# Nanobody variants against Mu-like prophage protein gp16

The target was Mu-like prophage protein gp16: MLNNAYRKRLIALVHIGKTQLKMDEATYRLFLQNTVNKNSCNEMDQTDLHNVLQTMAKMGAKVQLPFWQNRPSPKADKKLYLAKITALLAKHHLPPQYADGIAKRAFNIDQVQWLTVWQLKKVIQMLSVYDRKNKL

The starting nanobody, numbered sequentially along its chain, was: EVQLVESGGGVVQPGGSLRLSCAASGFTFSKYRMYWYRQAAGIERELIASIGNNGSLKYVDSVKGRFTISRDNSENTMYLQMNSLRAEDTGLYYCAASRYVNGKLTAYWGQGTLVTVSS

The two are predicted to dock like this:
Amino acid sequence: MLNNAYRKRLIALVHIGKTQLKMDEATYRLFLQNTVNKNSCNEMDQTDLHNVLQTMAKMGAKVQLPFWQNRPSPKADKKLYLAKITALLAKHHLPPQYADGIAKRAFNIDQVQWLTVWQLKKVIQMLSVYDRKNKL
Amino acid sequence: EVQLVESGGGVVQPGGSLRLSCAASGFTFSKYRMYWYRQAAGIERELIASIGNNGSLKYVDSVKGRFTISRDNSENTMYLQMNSLRAEDTGLYYCAASRYVNGKLTAYWGQGTLVTVSS
């Protein structure tokens, strides 16, 4: 059973976030398309609405819910590994999406941010071997 | 056909500067809000700056004071001046355009230009 009251509260928070971030309609609609590939809140399921609100909160909007609790950002060492991967890819003119391909091929995981610290270190090792070979 | 073509990406040291350009064709540039988005590995593509057809400016906090967005409607070109660059600014920088009229979004995306900030 869908909780219709909860859904209405999420939609209201999205509109509050839009106002707090001072998004005009063109910016808001592009933001929705970029974030969840939808045109309006009416097209969104609960997961979509949560993703939009989490993204708005990262941008500075005060739209957090009790069930959201302030979750920590990725641990500092995961952020450092992801930054290293980004730098290695960019050095070799590879887009950041290339890392998702590595995660899929090496670990059958669709997105690099879902890797463990150990797996991220392996991706860095693989990219570092490539980097050394292409300095010659 | 509609095209947004980014240029000016490259490799710089921390503290350095780059100027990105986005050349637009195939639509009425002056009627669109223009955007810079960026994407790094493991992060969803994020808005960093925008400029309206009336010249209104928006920046996310992480780039305020370091980045300047501008547009030249006579040249159908948008720019991003990036100063005081940091390692976390590394990524693929996308130009985007959008217009919302009568409940319809029209949006265009470029292919991106790579910016690498490394010591």

Every structure and every judgment of binding below came from prediction, not measurement.

## The CDR loops and the helix around target Leu30

The first design made the change Y35P in CDR1 of the starting nanobody, which served as the initial reference. Binder Tyr35 had hydrogen-bonded to the backbone of target Ala26 and Thr27 and to the Thr27 side chain, while packing against Thr27 and Leu30. With Y35P in place, the binder was predicted to fall far short of the reference. It could not be placed confidently on the target. Proline has neither an aromatic ring nor a hydroxyl, so this version of the interface probably depended on the tyrosine's contacts.

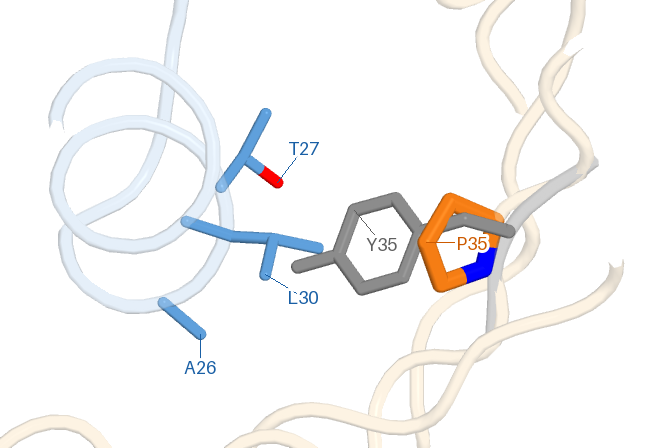
Y35P overlaid on the reference pose, with the old side chain in gray, the new one in orange, and target Ala26, Thr27 and Leu30 in blue. Each close-up shows one of several predicted models, with close polar atoms joined by dashes; some don't hold up in repeat predictions, and the text doesn't count them.

Y100H altered a CDR3 tyrosine that had rested against target Glu25, Ala26 and Arg29 and hydrogen-bonded to Arg29. In the computational screen, this change was predicted to weaken binding greatly. No reliable arrangement of the complex emerged. Histidine is aromatic too, but shorter and more polar, and it may have been unable to cover the same surface while reaching the arginine.

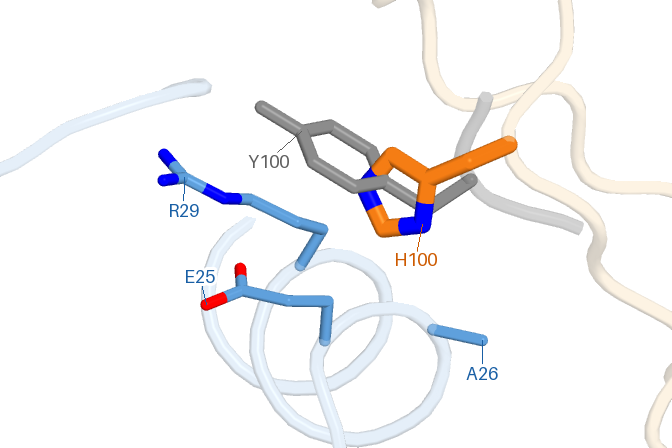
Y100H overlaid on the reference pose, beside target Glu25, Ala26 and Arg29.

L105K replaced a CDR3 leucine that had lain against target Arg29 and Gln33. In the model, it made the binder much less sticky toward the target, and the binding position became uncertain. Arginine and glutamine have hydrocarbon stems on which a leucine can rest. Lysine would bring a positive charge close to that of Arg29, a plausible source of the penalty.

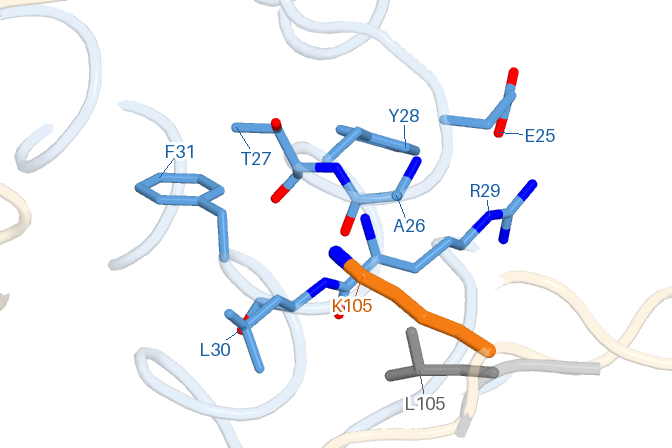
L105K overlaid on the reference pose, along the target stretch from Glu25 to Phe31.

R33S shortened a CDR1 arginine that had formed a salt bridge with target Asp24 and a hydrogen bond with Thr27. Its computed effect on binding was favorable, and this design became the reference. Ser33 only grazed target Asp24 and Ala26, and binder Lys58 lost its hydrogen bond to the backbone of target Lys22. These losses do not explain the gain. Possibly the cost of accommodating a long, flexible, charged side chain had exceeded what its salt bridge repaid.

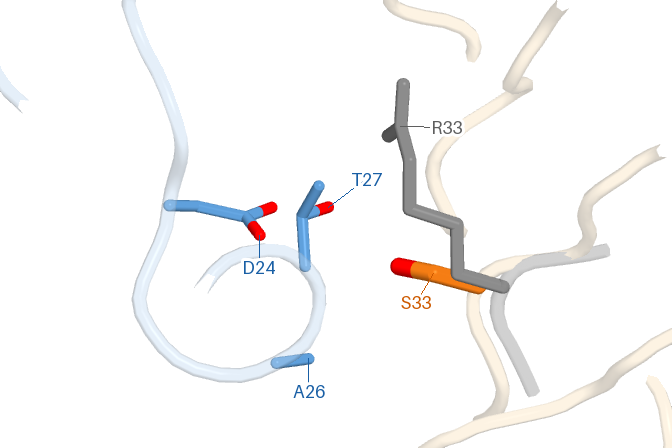
R33S with target Asp24, Ala26 and Thr27.

## CDR3 along the target helix

With R33S carried forward, the next design introduced S98E. Ser98 in CDR3 had hydrogen-bonded to the backbone of target Ala26 and packed against Leu30. Carrying glutamate there, the binder underperformed the reference by a wide predicted margin. The model found no dependable placement for it. A longer, negatively charged side chain probably fitted poorly beside the leucine, and a carboxylate cannot donate a hydrogen bond to a backbone carbonyl as serine can.

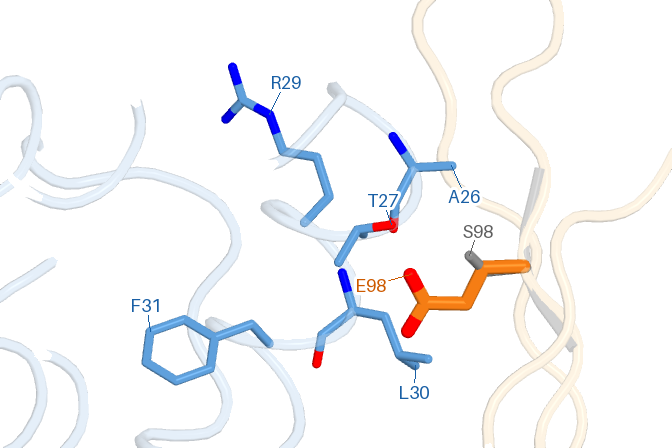
S98E overlaid on the reference pose, near target Ala26, Thr27, Arg29, Leu30 and Phe31.

L105E returned to the CDR3 leucine that leaned on target Arg29 and Gln33. The screen predicted that it would weaken binding sharply, and left the geometry of the complex unresolved. Glutamate might in principle have paired with Arg29, yet both charges had now fared badly here. That suggested a cost of burying charge or giving up nonpolar packing, beyond any repulsion from the arginine.

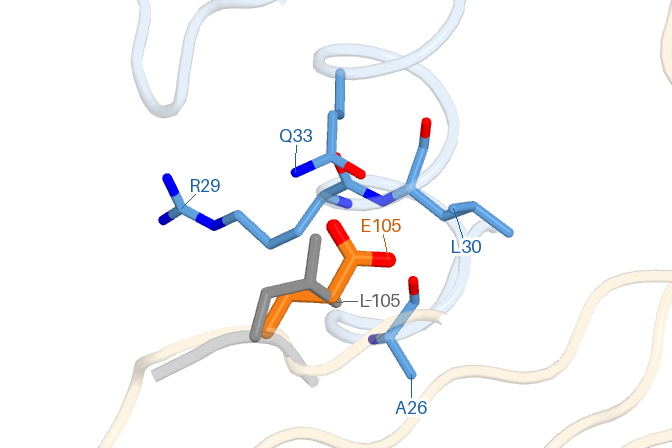
L105E overlaid on the reference pose, with target Ala26, Arg29, Leu30 and Gln33.

S98N put an amide in place of the CDR3 hydroxyl that bonded to the target's Ala26 backbone, next to Leu30. It rendered the modelled binder far less sticky, with no trustworthy structure from which to read new contacts. Asparagine is neutral and can donate hydrogen bonds, so charge alone could not account for this position's sensitivity. Limited room was a likelier common cause.

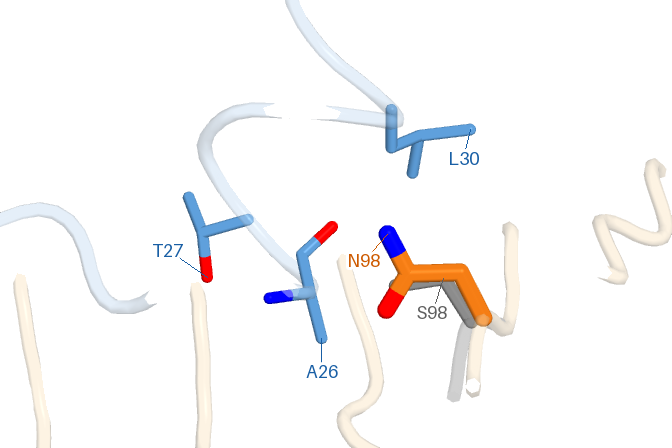
S98N overlaid on the reference pose, beside target Ala26, Thr27 and Leu30.

A107M enlarged a CDR3 alanine that had made only glancing contact with target Leu30 and Gln33. The predicted effect was strongly unfavorable, and the binder no longer had a well-defined place on the target. Light contact need not mean that a cavity is waiting to be filled. Methionine may have crowded the helix or disturbed the binder's own loop.

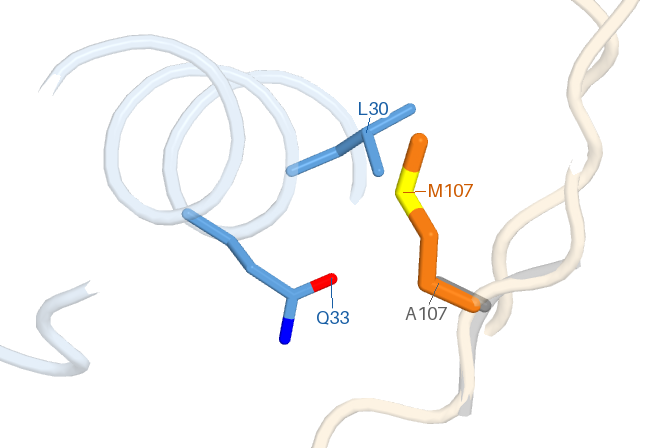
A107M overlaid on the reference pose, facing target Leu30 and Gln33.

S98T added a methyl group to the CDR3 serine that met the backbone of target Ala26 and the side of Leu30. With S98T in place, the binder was expected to perform far below the reference. Its placement was again uncertain. Because threonine keeps the hydroxyl, the result suggested that even a small branch was hard to accommodate in this version of the interface.

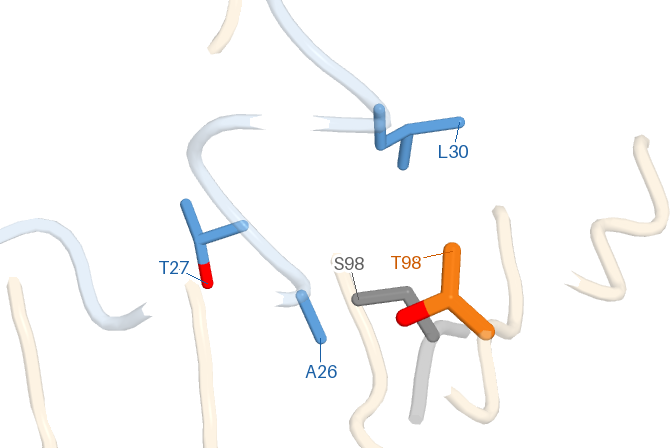
S98T with target Ala26, Thr27 and Leu30.

## The flanks near target Lys22 and Arg29

K58M removed the charge from a CDR2 lysine that still lay against target Lys22. In the screen, it was predicted to strengthen binding, and the reference became R33S/K58M. Met58 itself only brushed target Leu21 and Lys22. Elsewhere, binder Ser33 gained a hydrogen bond to target Asp24, and the framework engaged target Met59 through packing by Val60 and a backbone-to-backbone hydrogen bond from Asp61. Relieving repulsion between the lysines may have let this side of the nanobody settle closer.

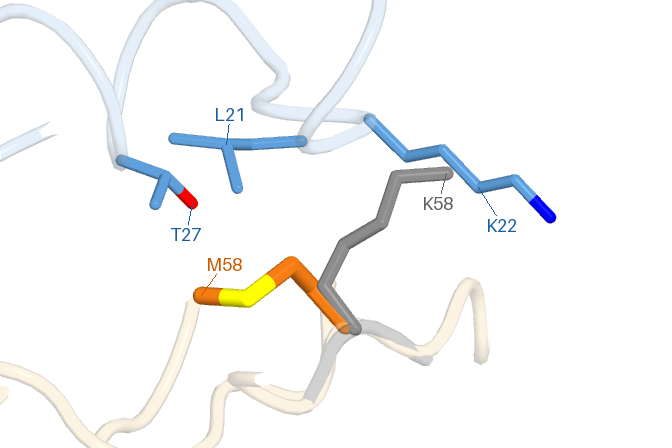
K58M with the old binder overlaid on the new pose, near target Leu21, Lys22 and Thr27.

L105T shortened the CDR3 leucine, which by now touched target Arg29, Leu30 and Gln33. The modelled binder was about as sticky as before, and the reference kept its leucine. Thr105 packed only against Arg29, and binder Tyr35 lost its hydrogen bond to the target's Ala26 backbone. The full reach of leucine therefore seemed dispensable in this background, at least with an uncharged replacement.

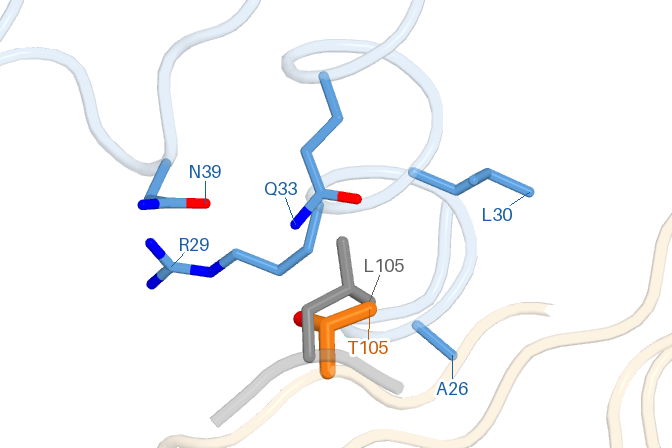
L105T with target Ala26, Arg29, Leu30, Gln33 and Asn39.

## CDR1 and CDR2 around target Asp24 and Thr27

Y35P was next made in the R33S/K58M reference. Here too, Tyr35 in CDR1 had hydrogen-bonded to target Ala26 and Thr27 and packed against Thr27 and Leu30. The computed effect was strongly favorable, making R33S/Y35P/K58M the reference.

Pro35 scarcely reached target Leu30, and binder Tyr37 lost its packing on that residue. However, framework Leu47 now rested on target Phe31, and Ser50 in CDR2 both packed against and hydrogen-bonded to target Thr27. Removing the bulky ring may have let these neighbors approach the helix, once the contacts gained with K58M could hold the binder in place. The same change had been very damaging in the starting sequence, although these designs did not separate whether R33S, K58M or both enabled the reversal.

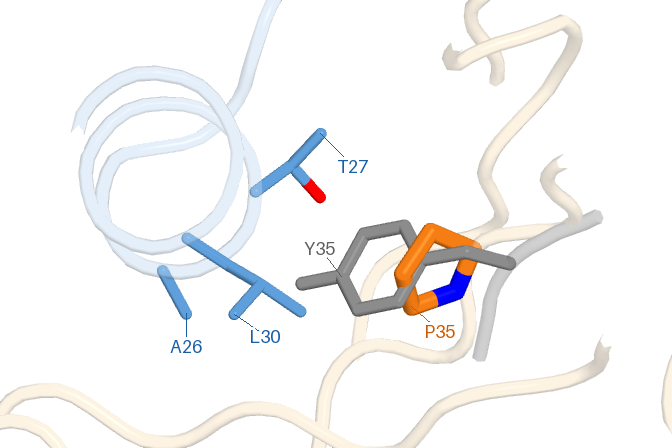
Y35P with target Ala26, Thr27 and Leu30.

S33T added a branch to the CDR1 serine that hydrogen-bonded to target Asp24. With this change, the binder roughly matched the reference in predicted binding, so serine stayed. Thr33 preserved the hydrogen bond and packed against Asp24 and Ala26, while binder Tyr100 lost its packing on target Ala26. The gain and loss may have offset each other, with either small hydroxyl side chain suiting the aspartate.

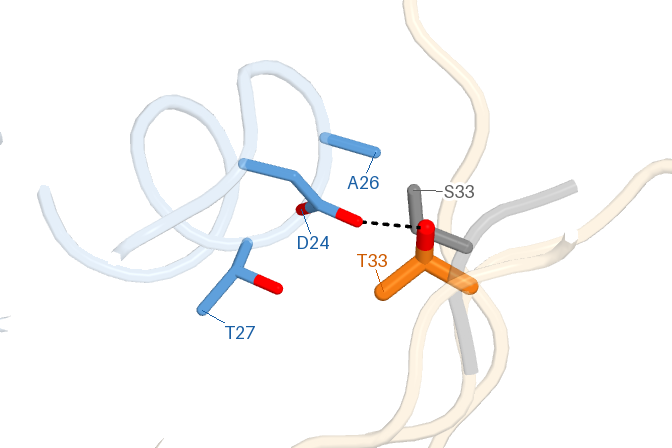
S33T with target Asp24, Ala26 and Thr27.

S50F replaced the CDR2 serine that lay against target Thr27 and hydrogen-bonded to it. The screen predicted weaker binding, and the change was not kept. Phe50 spread across target Lys22, Met23, Asp24 and Thr27, but the binder shifted and its Met58 lost contact with Lys22 and Met23. The ring probably displaced a useful neighbor as well as sacrificing the hydrogen bond. One residue can touch more of the target while the interface as a whole suffers.

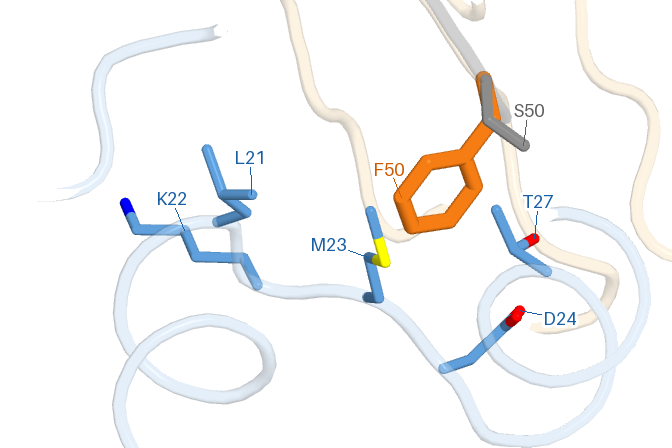
S50F with the old binder overlaid on the new pose, beside target Leu21, Lys22, Met23, Asp24 and Thr27.

S33M exchanged the CDR1 serine bonded to target Asp24 for a longer, nonpolar residue. In the model, this left the binder much less sticky than the reference. Met33 packed against target Asp24, Ala26 and Thr27 without the hydrogen bond, and the binder moved on the target. Taken with arginine, serine and threonine, this suggested that the position preferred a short polar side chain and that long ones interfered with the fit.

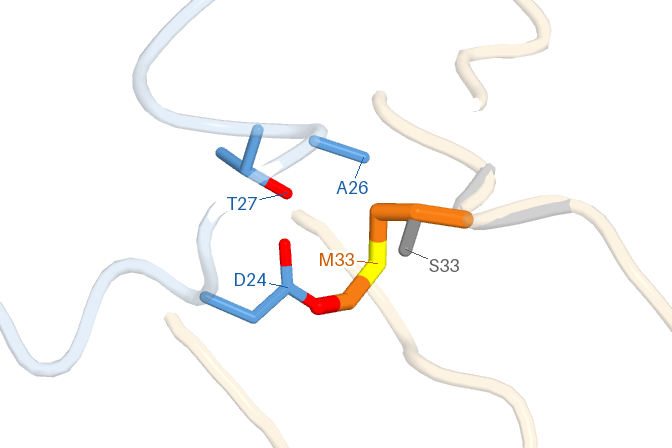
S33M with the old binder overlaid on the new pose, near target Asp24, Ala26 and Thr27.

## CDR3 beside target Ala26 and Leu30

S98T was then made in the R33S/Y35P/K58M reference, where Ser98 hydrogen-bonded to the target's Ala26 backbone and packed against Ala26 and Leu30. Its predicted effect was essentially nil, and serine was retained. Thr98 reproduced those contacts. The methyl group that had been so costly with R33S alone was tolerated here, perhaps because the binder sat differently or had more support elsewhere.

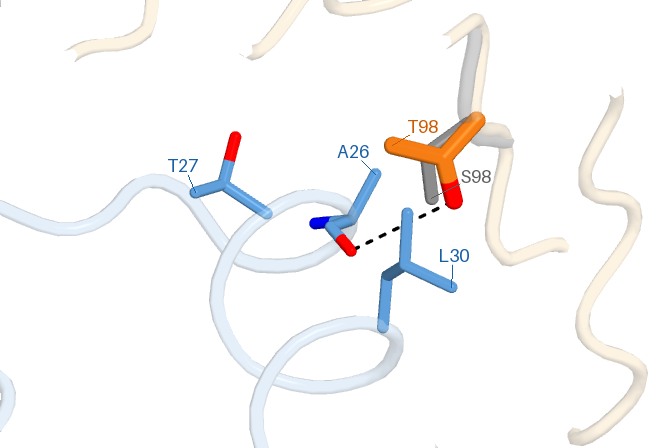
S98T with the old binder overlaid on the new pose, beside target Ala26, Thr27 and Leu30.

L105F put an aromatic ring in CDR3 where leucine had contacted target Arg29, Leu30, Gln33 and Asn39. With L105F in place, the binder was predicted to be about level with the reference, which stayed unchanged. Phe105 covered the same residues. Framework Ala41 gained packing and a backbone hydrogen bond with target Thr86, while binder Ala107 lost its packing on target Leu30. The site apparently had room for a larger uncharged group without rewarding it.

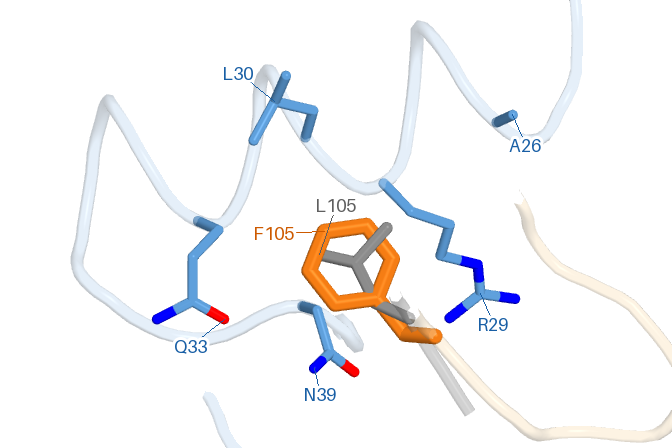
L105F with the old binder overlaid on the new pose, near target Ala26, Arg29, Leu30, Gln33 and Asn39.

## The whole interface

The best design overall was R33S/Y35P/K58M, with a confidently modelled interface and far better predicted binding than the start. Its sequence was: EVQLVESGGGVVQPGGSLRLSCAASGFTFSKYSMPWYRQAAGIERELIASIGNNGSLMYVDSVKGRFTISRDNSENTMYLQMNSLRAEDTGLYYCAASRYVNGKLTAYWGQGTLVTVSS

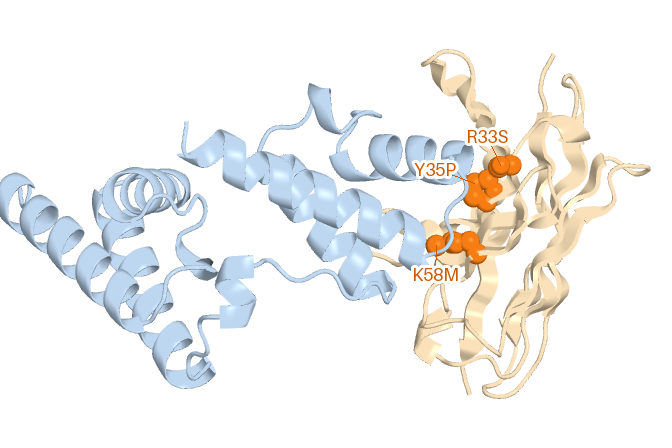
The final complex, with the target in pale blue, the binder in pale orange, and the side chains that differ from the start as orange spheres.

The predictions favored a binder that covered the target from Leu21 to Asn34 with both loops and framework. In CDR3, Ser98, Tyr100, Leu105 and Ala107 together covered target Ala26, Arg29 and Leu30. From the framework, Trp109 also met Leu30, Tyr37 and Arg45 held target Asn34, and Leu47 lay against target Thr27, Phe31 and Met59. Binder Val60 and Asp61 added contacts to Met59, and binder Glu46 formed a salt bridge with the target's own Lys58. These framework positions were never varied, so their preferences remained untested.

Small hydroxyl side chains were favored at binder positions 33, 50 and 98, where they bonded to target Asp24, Thr27 and the Ala26 backbone, respectively. The models preferred methionine to lysine at binder position 58, tyrosine to histidine at 100, and alanine to methionine at 107. Leucine, threonine and phenylalanine all served at 105 in later backgrounds, whereas either charge had fared badly in earlier ones.

The features to avoid, on these predictions, were long side chains at binder positions 33 and 107, bulk at 50 and 98, and charge at 105. Proline at 35 was favored only with R33S/K58M present, and threonine at 98 was tolerated only in the best design, so neither result should be assumed to transfer to another background.